# Nanobody substitutions against a PTS EIIA domain

Target, a PTS EIIA type-1 domain-containing protein from Lactobacillaceae: MTVIKKRVQIELPANSIYHVITNDRQMKIIIKCDDSSIYAPVAGRVIGYSKQNRTIDIITENSEVSLRMQLPAGVTEQITFYINLGERVTRGLKLADLKALSGDLSITTVNLDEHYHYEICKR

Starting nanobody: QLQLVESGGGLVQAGGSMRLSCAASRNVILPIMGWHRQAPGKQRELVAKIIDGFTSYADSVKGRFTISRDNTKNTVYLQMNSLKVEDTAVYYCAAVSLSPNEIYWGQGTQVTVSS

The predicted pose of the binder on its target:
Amino acid sequence: MTVIKKRVQIELPANSIYHVITNDRQMKIIIKCDDSSIYAPVAGRVIGYSKQNRTIDIITENSEVSLRMQLPAGVTEQITFYINLGERVTRGLKLADLKALSGDLSITTVNLDEHYHYEICKR
Amino acid sequence: QLQLVESGGGLVQAGGSMRLSCAASRNVILPIMGWHRQAPGKQRELVAKIIDGFTSYADSVKGRFTISRDNTKNTVYLQMNSLKVEDTAVYYCAAVSLSPNEIYWGQGTQVTVSS
């Protein structure tokens, strides 16, 4: 069987600074950004979101990677979501607004296929 | 803590069939479930996965293996037909949970195909 790495493109804000921790099946990106708008980092389908937990969950367009966005801690009461459960999103679609920033955004991905390559780009 | 409980496996003659089952210990959202295998001296490989009704298979098993799931029980199945000696491996159930967003593995079950 020929091994071919599959690509998952992850788009971050242009003005962000980030740090990546990765292995074959998981990646975590910690993102410092002063933009109060939250945009889809991947194309996919919204499979969950929670104001209480400050999370947005997306399964990627090809249905192979589970992605969780963890929104900053200090904004729980000030999150406005513009998405619905099951909605398809494109990279760069606005998902939410925060009234104020109070920490880092993080993205965690998990997949079953060990041959994924994550490509990170900025808008 | 989520645990994946596998059943099935064992010895079968080439050309035979076998069905594996794997149940999650908790009723949580598992967007991705699947099966991997590891033959002696080889790397673990993805055999089949199922995501929201869509299935995907390794080329070596297409047409012979069928993955399915019962979402009401968080249970995934692997029906293995027309088994070959090359299918001999330890088969592992795997699932991706939503909360936390992590991968979980079963302990594995041996499948041995004799000629």
């Amino acid at each position: 069987m020929t091994v071919i790495k599959k690509r998952v493109q992850i788009e971050l804000p242009a003005n962000s600074i980030y740090h990546v921790i990765t292995n074959d099946r998981q990646m975590k990106i910690i993102i410092k950004c002063d933009d109060s708008s939250i945009y889809a980092p991947v194309a996919g389908r919204v499979i969950g979101y929670s104001k209480q937990n400050r999370t947005i969950d997306i399964i990627t367009e090809n249905s192979e990677v589970s992605l969780r966005m963890q929104l900053p801690a200090g904004v729980t009461e000030q999150i406005t979501f513009y998405i619905n459960l099951g909605e398809r999103v494109t990279r760069g679609l606005k998902l939410a607004d925060l009234k104020a920033l109070s920490g880092d955004l993080s993205i965690t991905t998990v997949n079953l296929d060990e041959h994924y390559h994550y490509e990170i780009c900025k808008r | 803590q989520l645990q994946l409980v596998e059943s099935g496996g064992g010895l079968v003659q080439a050309g035979g069939s076998m069905r594996l089952s794997c149940a999650a210990s908790r009723n949580v959202i598992l967007p991705i479930m699947g099966w991997h295998r590891q033959a002696p001296g080889k790397q673990r490989e993805l055999v089949a996965k199922i995501i929201d009704g869509f299935t995907s298979y390794a080329d070596s098993v297409k047409g012979r293996f069928t993955i399915s799931r019962d979402n009401t029980k968080n249970t995934v199945y692997l029906q293995m037909n027309s088994l070959k000696v090359e299918d001999t491996a330890v088969y592992y159930c795997a699932a991706v949970s939503l909360s936390p967003n992590e991968i979980y593995w079963g302990q594995g079950t041996q499948v041995t195909v004799s000629s």

The target site combines hydrophobic residues (Ile47, Ile59, Val65, Val110, Leu112) with polar and charged ones (Arg25, Arg45, Ser63, Glu64, Ser66). Numbering is sequential along each chain and follows no antibody scheme.

Every structure and outcome here reflects a computer model's view of the interface, and none is a laboratory measurement. All substitutions are in the nanobody, and each variant is made from and compared with the parent sequence, the best design up to that point.

## The CDR1 and CDR2 contacts

Binder Pro31, in CDR1, rests against target Ile47. Is the p.Pro31Val variant predicted to lose affinity?

Prediction: No, it gains modelled affinity and becomes the parent sequence. Valine touches the same Ile47, so the contacts alone do not explain the gain.

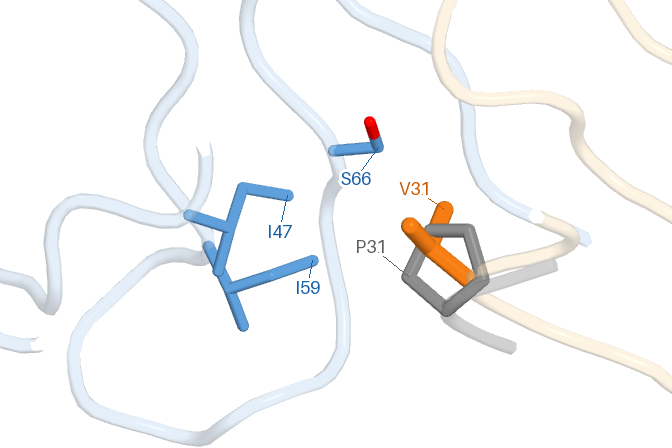
Close-up of p.Pro31Val, with the old side chain gray, the new one orange, and target Ile47, Ile59 and Ser66 blue. Throughout, dashed lines are the polar contacts of just the one model drawn; the discussion ignores those that don't recur across predictions.

Binder Ile51, in CDR2, lies against target Ile59 and Ser63. Would p.Ile51Gly be expected to bind better or worse than the parent sequence?

Prediction: Better, and the substitution is kept. Glycine only grazes Ser63, but binder Asp52 gains a backbone hydrogen bond to that serine, and binder Phe54 meets target Asn62. Removing bulk may let CDR2 settle against this target loop.

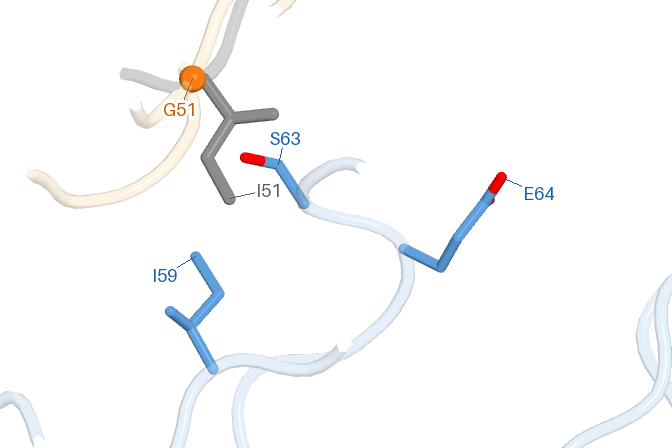
The p.Ile51Gly substitution beside target Ile59, Ser63 and Glu64.

Besides that hydrogen bond, binder Asp52 forms a salt bridge with target Arg45. What is the predicted binding outcome of p.Asp52Lys?

Prediction: Greatly impaired binding. Lysine loses both interactions and merely brushes target Leu85, although binder Phe54 gains contact with target Ser63. A positive charge probably suits the neighborhood of Arg45 poorly.

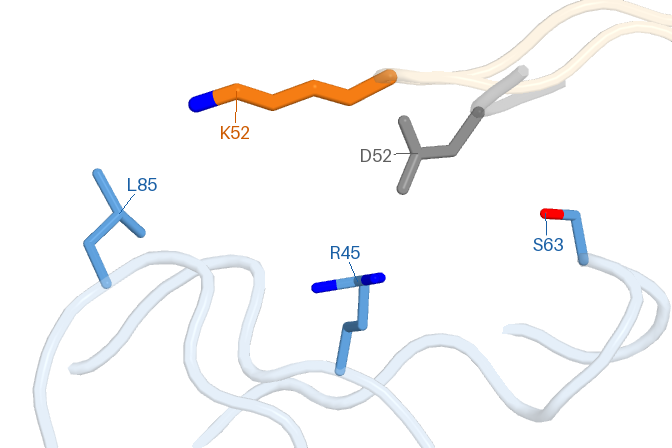
The p.Asp52Lys substitution with target Arg45, Ser63 and Leu85.

Binder Gly51 makes only faint contact with target Ser63. Does p.Gly51Leu lose affinity in the model?

Prediction: Yes, the predicted loss is large. The model finds no reliable placement for the nanobody, possibly because a large side chain again keeps CDR2 from settling.

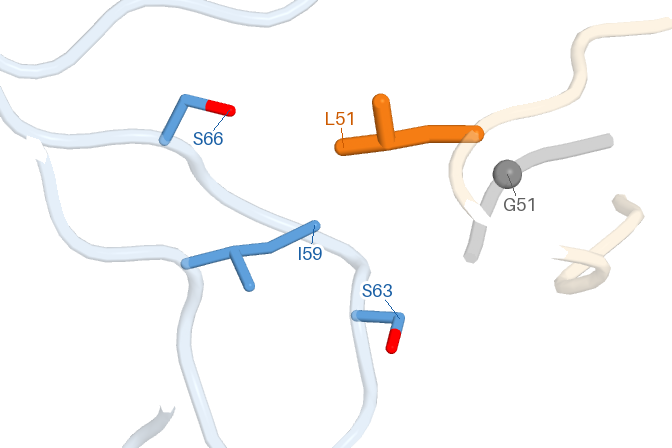
The p.Gly51Leu substitution near target Ile59, Ser63 and Ser66.

## CDR2 and the start of CDR3

Binder Phe54 in CDR2 touches target Asn62, while binder Val96 in CDR3 sits on target Val110 and Leu112. Should p.Phe54Lys + p.Val96Ile bind better or worse in the model?

Prediction: Better, and both substitutions enter the parent sequence. Lys54 hydrogen-bonds to the backbone of target Glu61 and touches Ser63, while Ile96 adds target Asn111 to valine's contacts. Binder Val31 gains target Ser66, and binder Ile32 and Lys49 pack against target Glu64, though binder Asp52 loses its backbone bond to Ser63. Lysine may suit the acidic loop and isoleucine may fill more space, but neither can be credited separately.

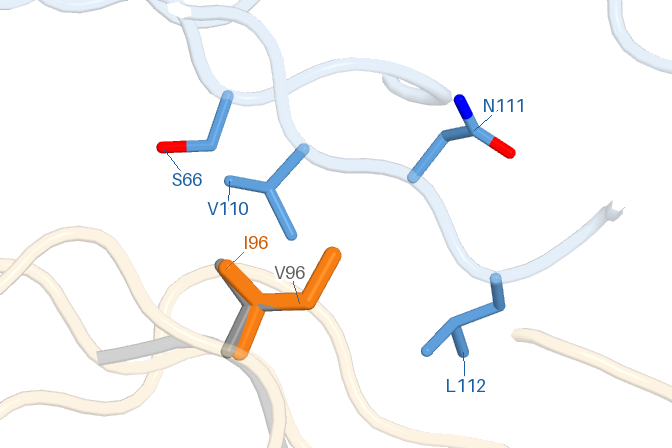
The p.Val96Ile substitution with target Ser66, Val110, Asn111 and Leu112.

In this parent sequence, the backbone of binder Gly51 hydrogen-bonds to target Ser63. How would you characterise the predicted binding of p.Gly51Leu here?

Prediction: Greatly impaired. Leucine contacts target Ile59 and Glu64, but the Ser63 bond disappears. Binder Lys54 gains a salt bridge to Glu64 and binder Asn101 a hydrogen bond to target Thr108, while binder Val31, Ile32 and Lys49 each lose packing. With both isoleucine and leucine trailing glycine, bulk here seems to disturb the surrounding fit.

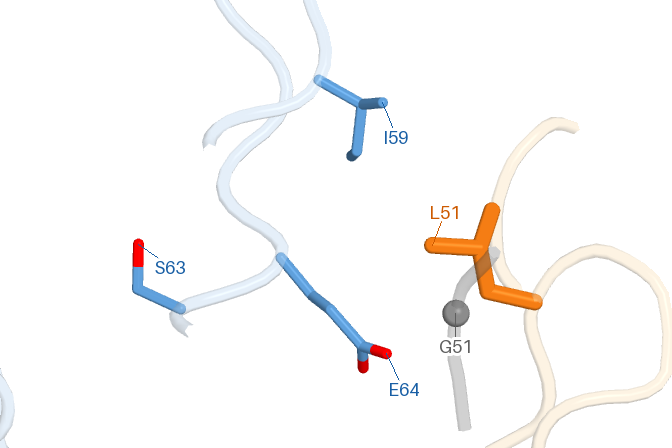
The p.Gly51Leu substitution beside target Ile59, Ser63 and Glu64.

## Around target Ser66

Binder Asn101, in CDR3, hydrogen-bonds to the backbones of target Ser66 and Thr108 and to the Ser66 side chain, and also touches Arg68 and Val110. Is p.Asn101Ile predicted to lose affinity?

Prediction: Yes, by a wide margin. Isoleucine touches all those residues plus target Leu67, but forms none of the hydrogen bonds. Binder Val31 and Ile32 lose some packing, although binder Asp52 gains a bond to target Ser63. Hydrophobic contact apparently cannot replace the amide's bonds.

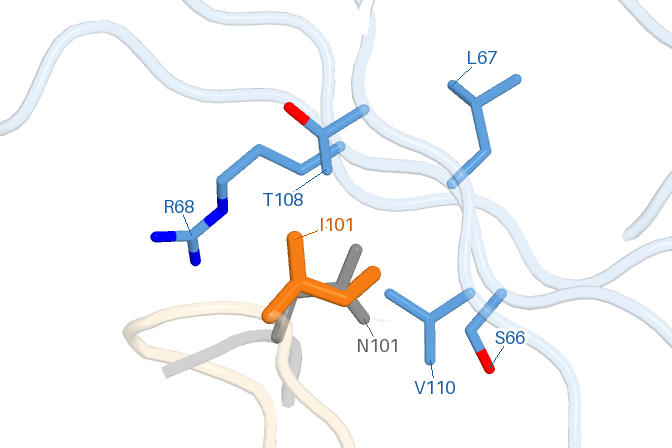
The p.Asn101Ile substitution among target Ser66, Leu67, Arg68, Thr108 and Val110.

Binder Val31 now contacts target Ile47, Ile59 and Ser66, and binder Asn101 bonds to target Ser66 and Thr108. Would p.Val31Pro + p.Asn101Leu be expected to bind better or worse?

Prediction: Worse than the parent sequence. Pro31 retains only Ile47, and Leu101 touches target Thr108 and Val110 without hydrogen bonds. Either loss could outweigh a new contact between binder Ala94 and target Leu112.

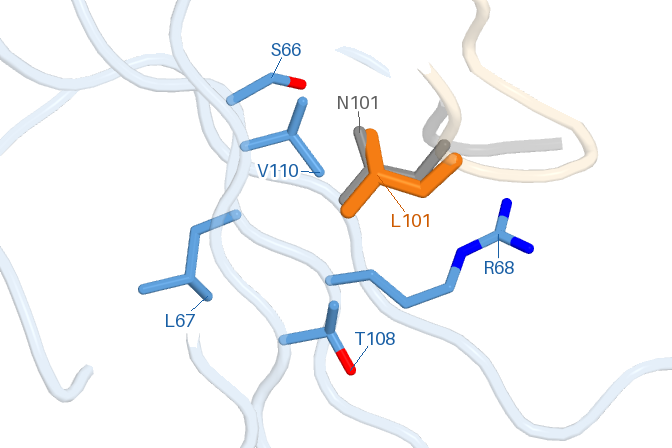
The p.Asn101Leu substitution with target Ser66, Arg68, Thr108 and Val110.

Binder Ile32, in CDR1, nestles among target Ile59, Glu64, Val65 and Leu112. What binding outcome is computed for p.Ile32Met?

Prediction: Impaired binding. Methionine keeps those partners and adds target Ser66, which binder Val31 loses. Binder Lys49 trades its packing against Glu64 for a hydrogen bond to target Tyr116. The longer, more flexible chain may displace its neighbors.

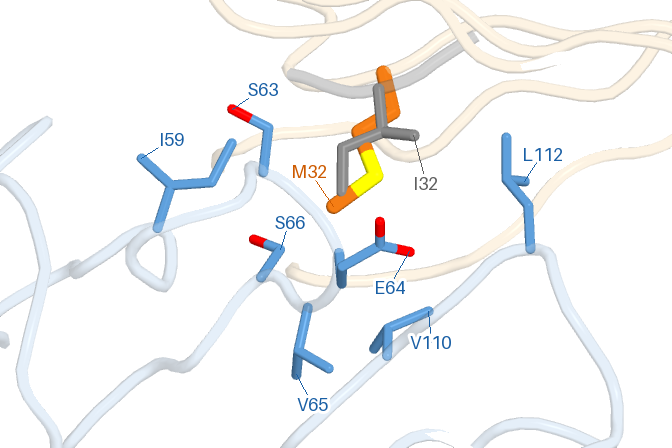
The p.Ile32Met substitution among target Ile59, Glu64, Val65, Ser66 and Leu112.

## Hydrophobic and polar contacts of CDR3 and CDR2

In CDR3, binder Ile96 covers target Val110, Asn111 and Leu112, and binder Leu98 leans on target Ile47 and Asp57. Does p.Ile96Leu + p.Leu98Val lose modelled affinity?

Prediction: Yes, heavily, and no dependable complex emerges. Both residues stay hydrophobic, so shape probably matters, though the pair does not show at which position.

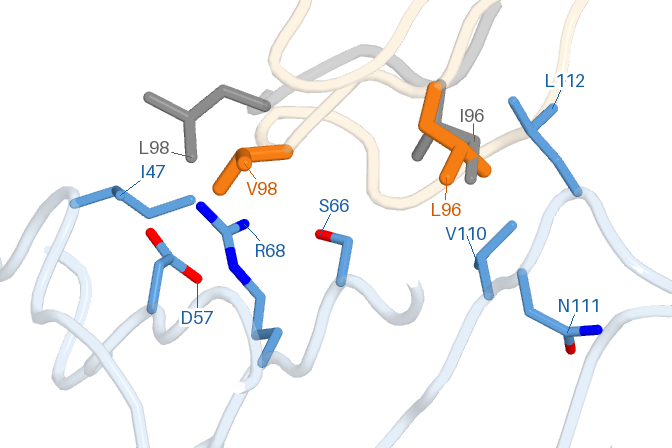
The p.Ile96Leu + p.Leu98Val substitutions with target Ile47, Asp57, Val110, Asn111 and Leu112.

Binder Lys49, in CDR2, lies along target Glu64 and forms a salt bridge with it. Is p.Lys49Tyr predicted to bind better or worse?

Prediction: Far worse, with the nanobody's placement uncertain. Tyrosine is neutral, so the missing charge pair is a plausible cause.

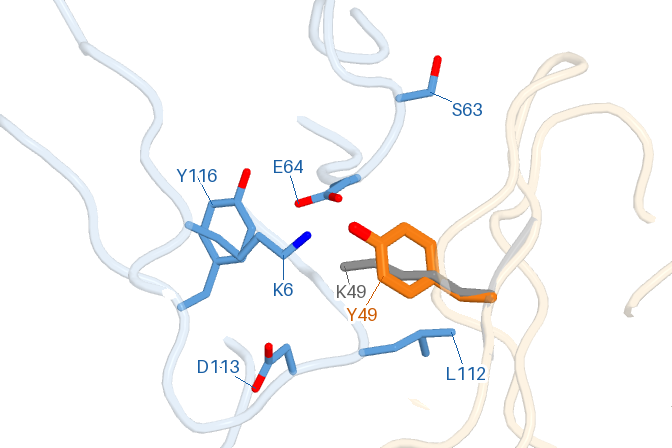
The p.Lys49Tyr variant laid onto the parent's pose, near target Lys6, Glu64, Asp113 and Tyr116.

Binder Asn101 directs its amide toward target Ser66 and Thr108. How would you characterise the modelled binding of p.Asn101Gly?

Prediction: Impaired. Glycine only skims target Gln26 and Val110, and binder Val31 loses target Ser66. Small and large replacements both fall short, which points to asparagine's hydrogen bonds.

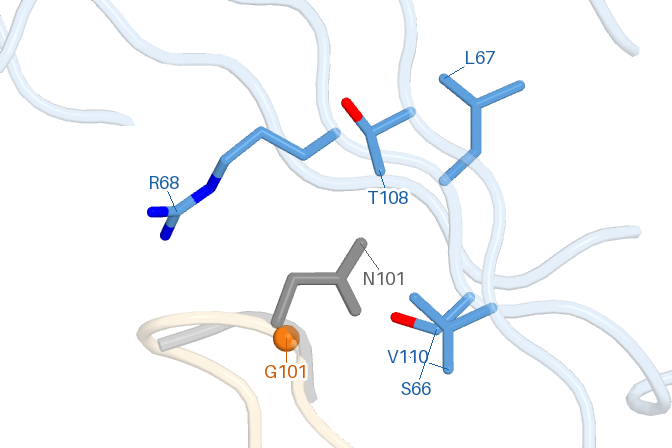
The p.Asn101Gly substitution beside target Ser66, Arg68, Thr108 and Val110.

Binder Lys49 pairs its positive charge with target Glu64. Is p.Lys49Val expected to lose affinity?

Prediction: Yes, a great deal, and the model cannot place the binder with confidence. Valine and tyrosine differ widely in size, so their shared lack of charge is the likelier explanation.

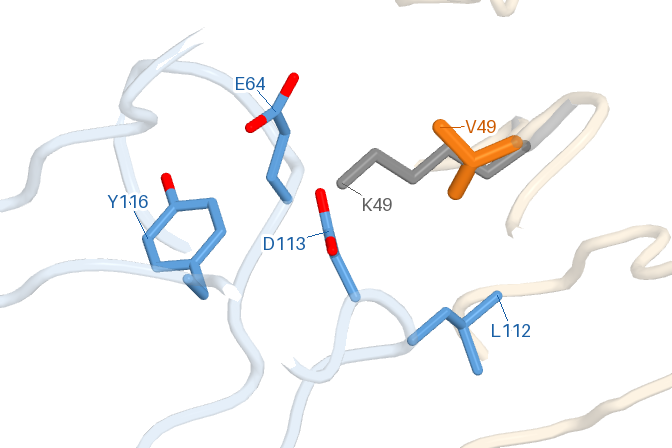
The p.Lys49Val variant laid onto the parent's pose, near target Glu64, Leu112, Asp113 and Tyr116.

Binder Leu98 rests on target Ile47 and Asp57. Would p.Leu98Lys bind better or worse in the model?

Prediction: Far worse, with no trustworthy arrangement of the complex. Although lysine could in principle pair with Asp57, hydrophobic packing against Ile47 may matter more.

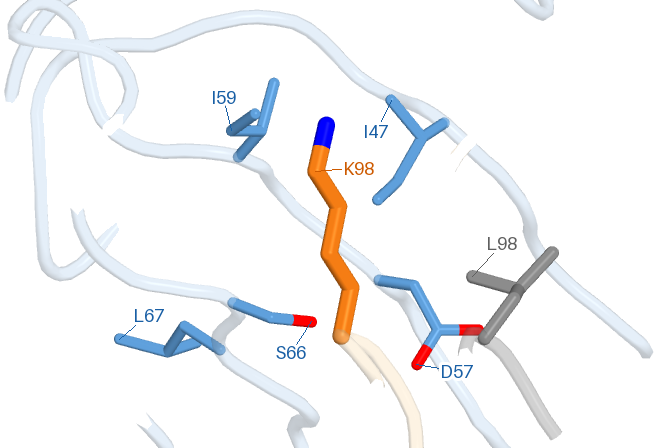
The p.Leu98Lys variant laid onto the parent's pose, near target Ile47, Asp57 and Ile59.

## Small residues in CDR3 and CDR1

Binder Ser97, in CDR3, scarcely reaches target Ser66. What is the predicted binding outcome of p.Ser97Arg?

Prediction: Greatly impaired binding. No reliable contacts are available to explain it, but a long, charged side chain might disrupt the flanking binder residues Ile96 and Leu98.

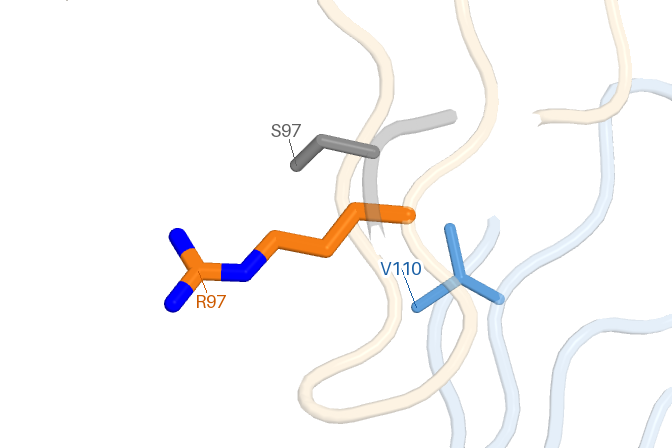
The p.Ser97Arg variant laid onto the parent's pose, with target Val110.

Binder Gly34, in CDR1, lightly brushes target Leu112. Does p.Gly34Tyr lose computed affinity?

Prediction: Yes, the loss is large, and the binding geometry is unresolved. There may be no room for an aromatic ring, either at the interface or within the nanobody's fold.

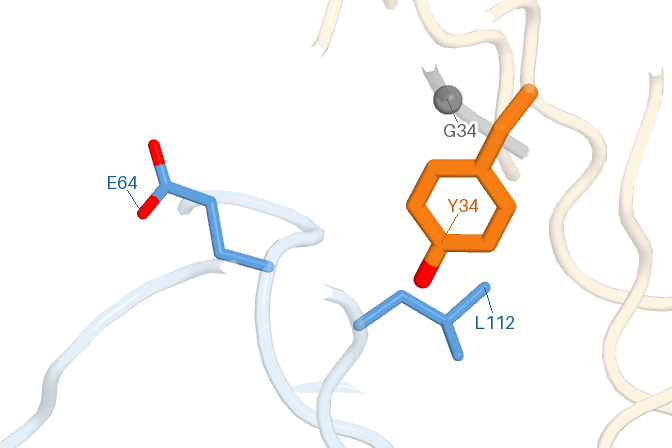
The p.Gly34Tyr substitution with target Glu64 and Leu112.

## The whole interface

The best design of the series carries p.Pro31Val + p.Ile51Gly + p.Phe54Lys + p.Val96Ile and is predicted to bind far better than the start.

Its sequence: QLQLVESGGGLVQAGGSMRLSCAASRNVILVIMGWHRQAPGKQRELVAKIGDGKTSYADSVKGRFTISRDNTKNTVYLQMNSLKVEDTAVYYCAAISLSPNEIYWGQGTQVTVSS

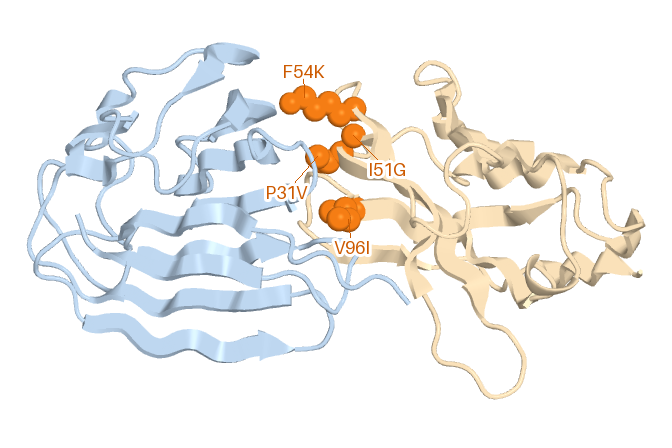
The final complex, with the target pale blue, the binder pale orange, and side chains that differ from the start as orange spheres.

The predictions favor branched hydrophobic binder residues (Val31, Ile32, Ile96, Leu98) over target Ile47, Ile59, Val65, Val110 and Leu112. They also favor matched polar partners: binder Lys49 for target Glu64, binder Asp52 for target Arg45, and the amide of binder Asn101 for target Ser66 and Thr108. Glycine is preferred at binder position 51, while Lys54 and Ile96 are supported only as a pair. Binder His36, Leu46, Ile103 and Trp105 also make contact but remain untested.

The predictions argue against bulk at binder positions 34, 51 and 97, removing or reversing the charges at 49 and 52, lysine at 98, and giving up the hydrogen bonds at 101. Even swaps between hydrophobic side chains can lower modelled affinity, and touching more target residues does not guarantee a gain.